# Editing a minibinder against a fungal (d)CMP kinase

A phenylalanine sits on one helix of the (d)CMP kinase from Gigaspora rosea, its aromatic ring surrounded by isoleucines, leucines and charged side chains. This protein, or possibly just one domain of it, was the target for a helical minibinder of 65 residues.

Target sequence: MINIAIDGPTASGKTTVGKLIAENFNYQFIDTENILNEINTIIKNLSEEDYFYSEQQAAKLSKNVELCEKINSFLCEITKEKGFVVVGRDVTFNILPDAEIKIFLSADIDIRALRRARQLKLNNITNDIWLDILNQDSKSFALIEEAKKVSKIIDTTNLTLANIVDMVLTQLTN

Starting binder: SIEEIVREAARSDDVTDVFRALIEVRNSEDADEEERYALKAKILRLLGYDDDLDDAAAEILRRFQ

A script chose the edits, and each mutant was made from the best design so far, the current lead, and compared with it. Every structure here, and every gain, loss or tie in binding, was computed rather than measured. The starting design had no reliably modelled position on the target.

## 1. Y49F

With Y49F, the binder was predicted to bind more weakly than the starting design. The edit removed the hydroxyl from a tyrosine in the loop after the binder's third helix, leaving a more hydrophobic ring. Neither version settled convincingly on the target, so no contact could explain the difference.

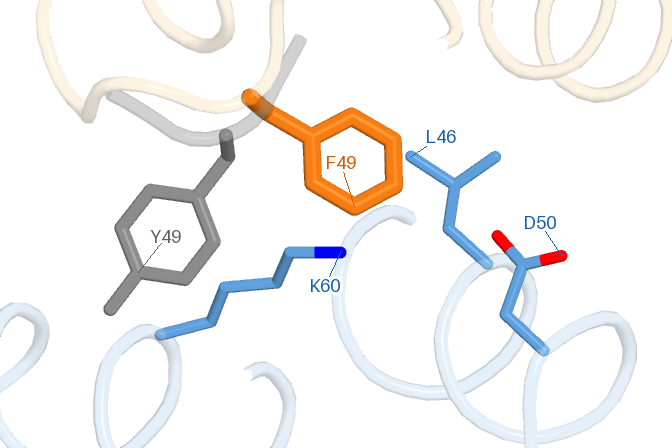
Y49F near target L46, D50 and K60, with the old binder laid onto the new pose; in close-ups the old side chain is gray, the new one orange and the target's residues blue. The close-ups each come from a single predicted structure, whose polar contacts are dashed; some don't hold up in repeat predictions, and the text doesn't count them.

## 2. D51G

Weaker binding was predicted for D51G. In the same binder loop, glycine removed a negative charge and gave the backbone more freedom. The placement remained uncertain, and the edit was dropped.

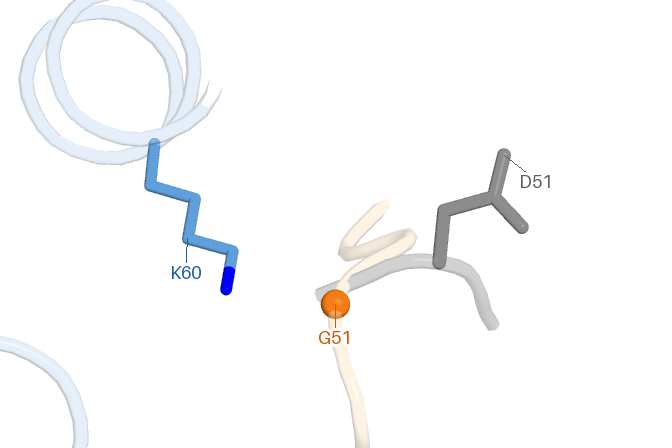
D51G beside target K60.

## 3. T16I and D51E

Together, T16I and D51E were predicted to weaken binding. The first made a position on the binder's second helix more hydrophobic, and the second lengthened the loop's acidic side chain. Their effects could not be separated, and there was no dependable interface to inspect.

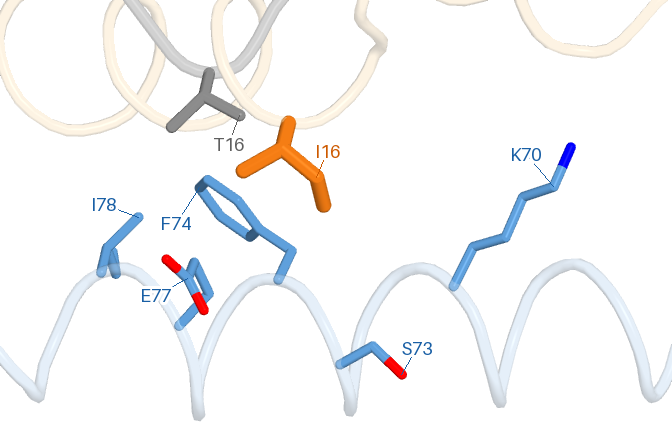
T16I with target K70, S73, F74, E77 and I78.

## 4. F19W and Y49W

The mutant carrying F19W and Y49W was expected to bind more weakly. Both edits enlarged an aromatic side chain, one on the binder's second helix and one in the loop. Tryptophan offers more surface to bury but needs room, and the uncertain model could not show whether either ring had it.

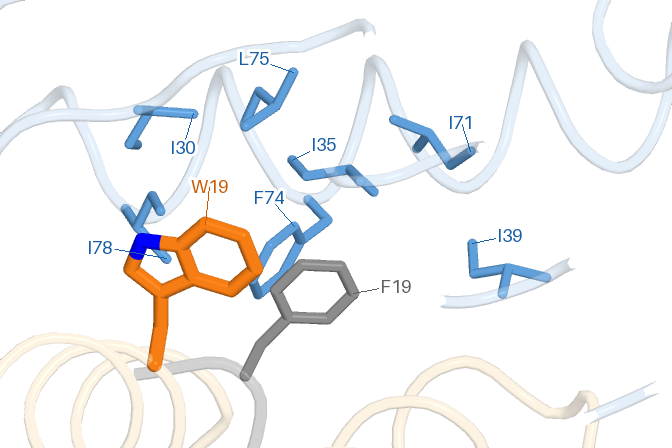
F19W with target I30, I35, I39, I71, F74, L75 and I78.

## 5. D52L

D52L lowered the predicted binding. It replaced a charged, hydrogen-bonding residue in the binder's loop with a purely hydrophobic one. The binder still found no trustworthy position, leaving the cause open.

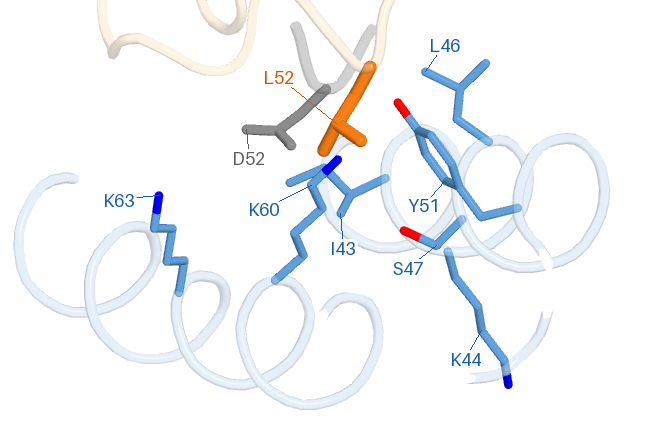
D52L near target I43, K44, K60 and K63.

## 6. L46A

For L46A, the prediction was weaker binding. Alanine generally suits a helix, but it took most of a hydrophobic side chain away from the binder's third helix. No reliable contacts were available before or after, and the starting design stayed the current lead.

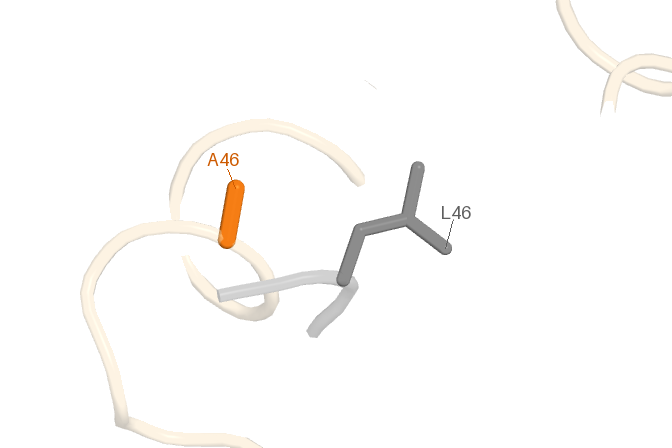
L46A with the old binder laid onto the new pose and no target residue close enough to be drawn.

## 7. D54F

D54F was predicted to bind more weakly than the current lead. An aromatic ring took the place of an aspartate in the loop before the binder's fourth helix. The added hydrophobic surface did not yield a well-defined complex.

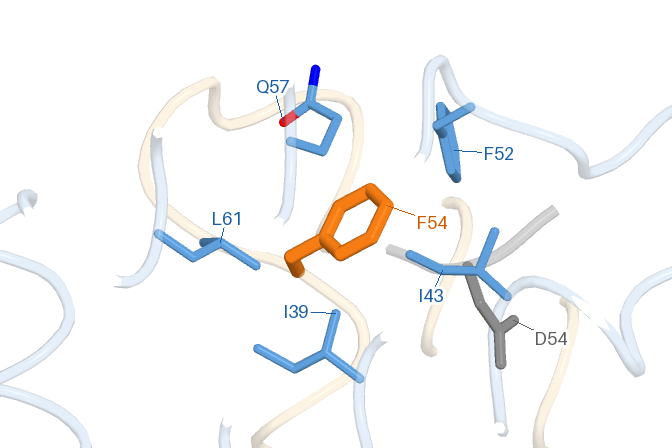
D54F near target I39, I43, F52, Q57 and L61, with the old binder laid onto the new pose.

## 8. F19R and R20L

Combining F19R with R20L gave weaker predicted binding. The pair effectively moved a positive charge back one position on the binder's second helix and traded an aromatic ring for leucine. With the placement unresolved, neither edit could be singled out.

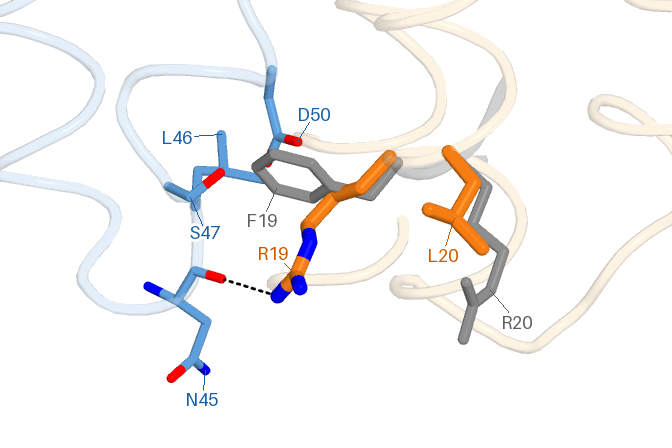
F19R and R20L near target N45, L46, S47 and D50, with the old binder laid onto the new pose.

## 9. K40N

K40N was predicted to bind far more tightly, and it became the current lead. On the binder's third helix, a long, positively charged lysine gave way to a short, neutral asparagine. For the first time the binder took up a well-defined position, with N40 resting against target I39.

Around it, binder V15 met target F74, binder I23 met target I30 and I78, and the binder's loop hydrogen-bonded to the backbone at target I42 and K44. The asparagine's own contact seemed too modest to explain so large a gain. One inference is that lysine had obstructed this arrangement, since burying its charge near an isoleucine would be costly.

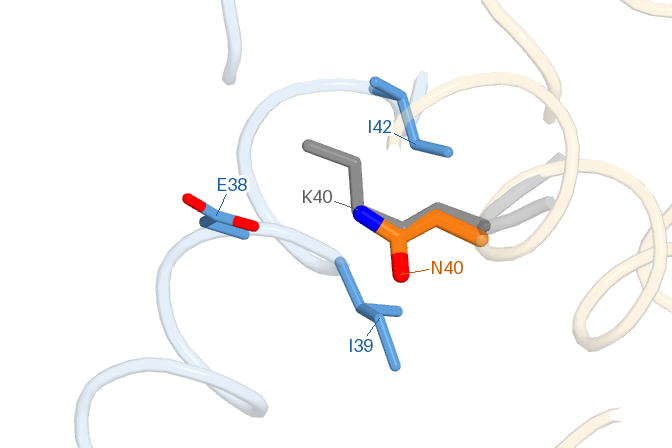
K40N with target E38, I39 and I42.

## 10. V15F

Predicted binding weakened with V15F. On the binder's second helix, valine had touched target F74, and the phenylalanine did the same, while binder Y49 gained a contact with target K63. Two aromatic rings can pair well, but the larger side chain found no new partner. It may have fitted less comfortably than valine, although the contacts alone did not account for the loss.

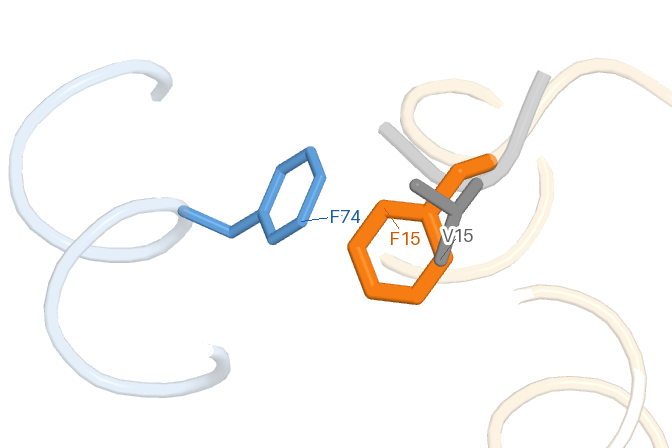
V15F beside target F74.

## 11. R36A

The R36A mutant was predicted to bind more weakly. From the binder's third helix, arginine had lain against target E38 and formed a salt bridge with it, whereas alanine made no lasting contact. Binder R26 also lost its hydrogen bond to target N34 and its contact with target I35.

Binder N40 gained a hydrogen bond to E38, and binder T16 reached target I78, but these evidently did not compensate. The likely lesson was that this glutamate is well served by a long, positive partner, which may also steady neighboring contacts.

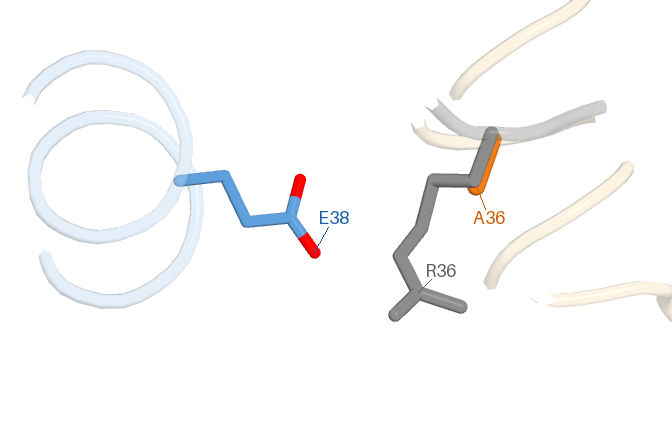
R36A beside target E38.

## 12. N40Y and L46A

N40Y and L46A together were predicted to bind far more weakly. Both sat on the binder's third helix. Where asparagine had touched only target I39, tyrosine spread across I35, E38, I39 and I42 and hydrogen-bonded to E38. Position 46 had no persistent target contact as leucine or alanine.

Elsewhere, binder Y49 reached target K63, but binder R26 lost its hydrogen bond to target N34. The backbone hydrogen bonds from binder D52 to target K44 and from binder D54 to target I42 also vanished. Richer contacts at one position thus came with an unfastened loop. L46 may have supported the binder's own fold, but this mutant could not divide the blame between the edits.

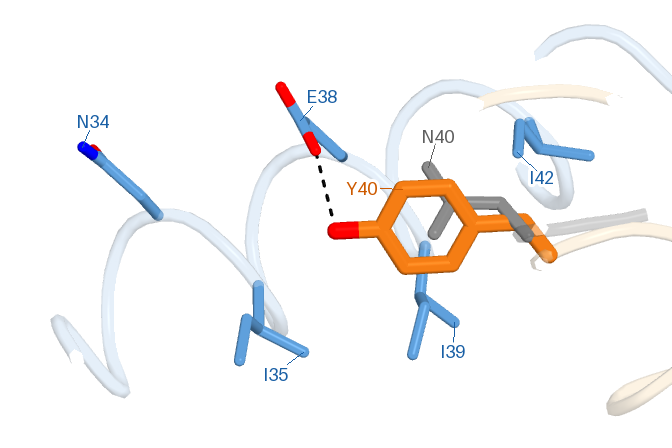
N40Y with target N34, I35, E38, I39 and I42.

## 13. I23F

I23F brought a large drop in predicted binding. Isoleucine, on the binder's second helix, had nestled against I30 on a target strand and I78 on a target helix. With phenylalanine, the binder could no longer be placed reliably. Both residues are hydrophobic, so shape was the likelier problem: a broad, rigid ring may not fit a space that suits a compact, branched side chain.

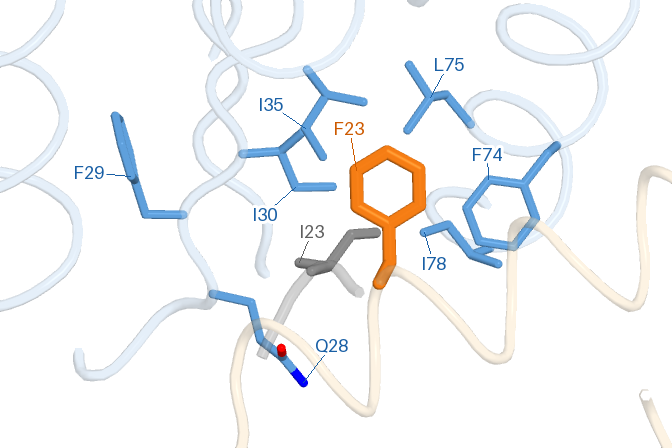
I23F with target Q28, F29, I30, I35, F74, L75 and I78.

## 14. D54V

Much weaker binding was predicted for D54V. The binder's loop aspartate had leaned against target I42 and shared a backbone-to-backbone hydrogen bond with it. After the edit, the complex lost its defined arrangement.

Valine has the same backbone groups, so any effect on that bond was presumably indirect. Aspartate often stabilizes turns and the starts of helices, a job hydrophobic side chains do poorly. That reading also fitted D54F, though its parent had no clear interface.

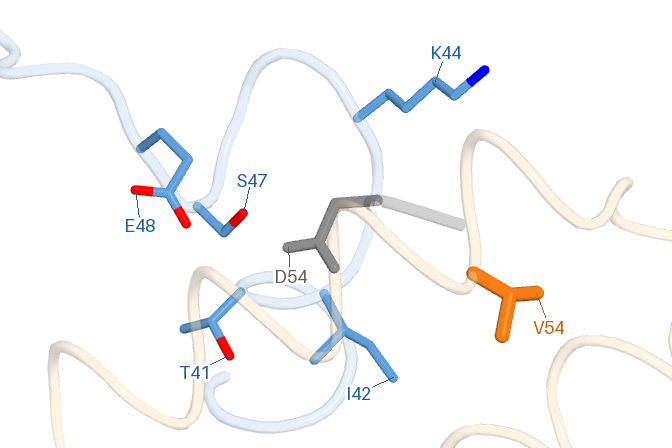
D54V laid onto the earlier design's pose, with target T41, I42, K44, S47 and E48.

## 15. D52N

D52N left predicted binding about the same, and the current lead was retained. In the binder's loop, aspartate had made a backbone hydrogen bond with target K44 and a salt bridge with target K63. Asparagine, similar in shape but neutral, kept the hydrogen bond and gave up the salt bridge. That charge pair apparently added little, as is common where water competes for both partners.

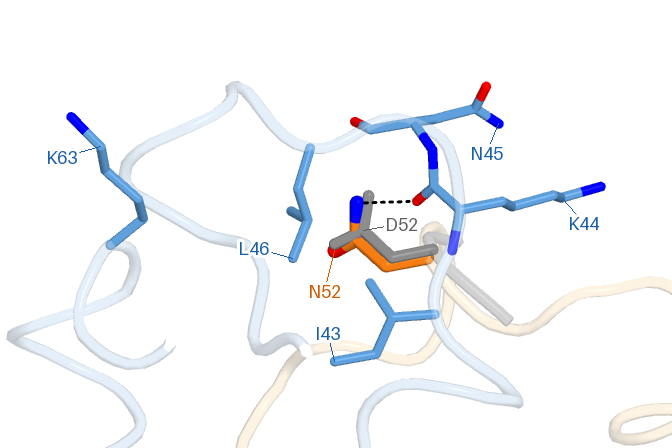
D52N with target I43, K44, N45, L46 and K63.

## 16. N40Y and Y49F

The mutant with N40Y and Y49F was predicted to bind more tightly, and both edits passed into the current lead. On the binder's third helix, tyrosine kept the asparagine's contact with target I39, while also lying against target E38 and hydrogen-bonding to it. In the loop, Y49 had touched only target L67, whereas F49 reached K63 and E66 as well. Binder Y37 also gained a contact with E38.

The chemistry was plausible for both: tyrosine offers a ring and a hydroxyl to a mixed surface, and phenylalanine can lie along the carbon stems of charged residues. Neither edit was tested alone in this background, so the credit stayed shared. Both had appeared in losing mutants, Y49F before the binder had a defined position and N40Y alongside L46A, which suggested that context mattered.

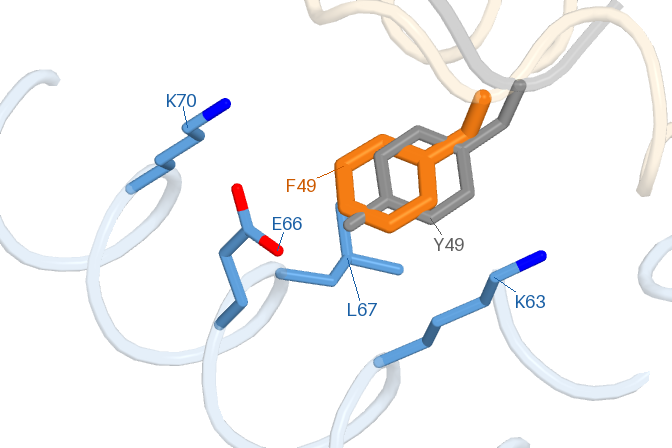
Y49F with target K63, E66, L67 and K70.

## 17. R26S

With R26S, binding was expected to be weaker. Arginine on the binder's second helix had hydrogen-bonded to target N34, lain against I35 and formed a salt bridge with E38. Serine held none of these contacts. Binder Y40 picked up target I35 but lost its hydrogen bond to E38. Serine was probably too short to replace a side chain that supplied both a hydrocarbon stem and a charged tip.

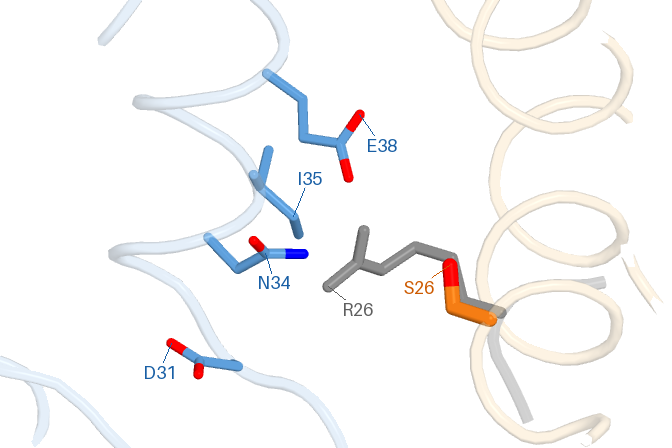
R26S with target D31, N34, I35 and E38.

## What this target wants from a binder

The best design overall was mutant 16, which differed from the start by K40Y, reached by way of asparagine, and Y49F. It was predicted to bind far more tightly than the starting design, with a confidently modelled interface.

Final binder: SIEEIVREAARSDDVTDVFRALIEVRNSEDADEEERYALYAKILRLLGFDDDLDDAAAEILRRFQ

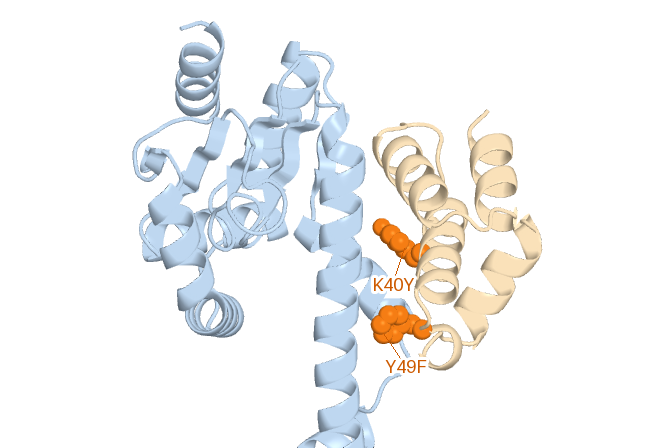
The final complex, with the target pale blue, the binder pale orange and the side chains that differ from the start as orange spheres.

The predictions favored a hydrophobic center of closely fitted side chains. Binder V15, F19, R20 and I23 together covered target I30, I71, F74 and I78, with compact, branched residues preferred at 15 and 23. Binder L44 and L47 extended the coverage across target I39, I42, I43, L67, K70 and F74, though neither was edited.

Around target E38, the predictions favored long, positive side chains at binder positions 26 and 36, and a neutral residue at 40. The best result paired tyrosine there with phenylalanine at 49, beside target K63, E66 and L67. In the loop, they favored keeping the backbone hydrogen bonds to target I42 and K44, with aspartate at binder position 54 and either aspartate or asparagine at 52.

The predictions argued against lysine at binder position 40, phenylalanine at 15 or 23, shortening R26 or R36, and hydrophobic replacements for D54 or, less certainly, D52. They also gave reason to leave binder L46 alone: it made no lasting contact with the target, yet both mutants that trimmed it were predicted to bind more weakly.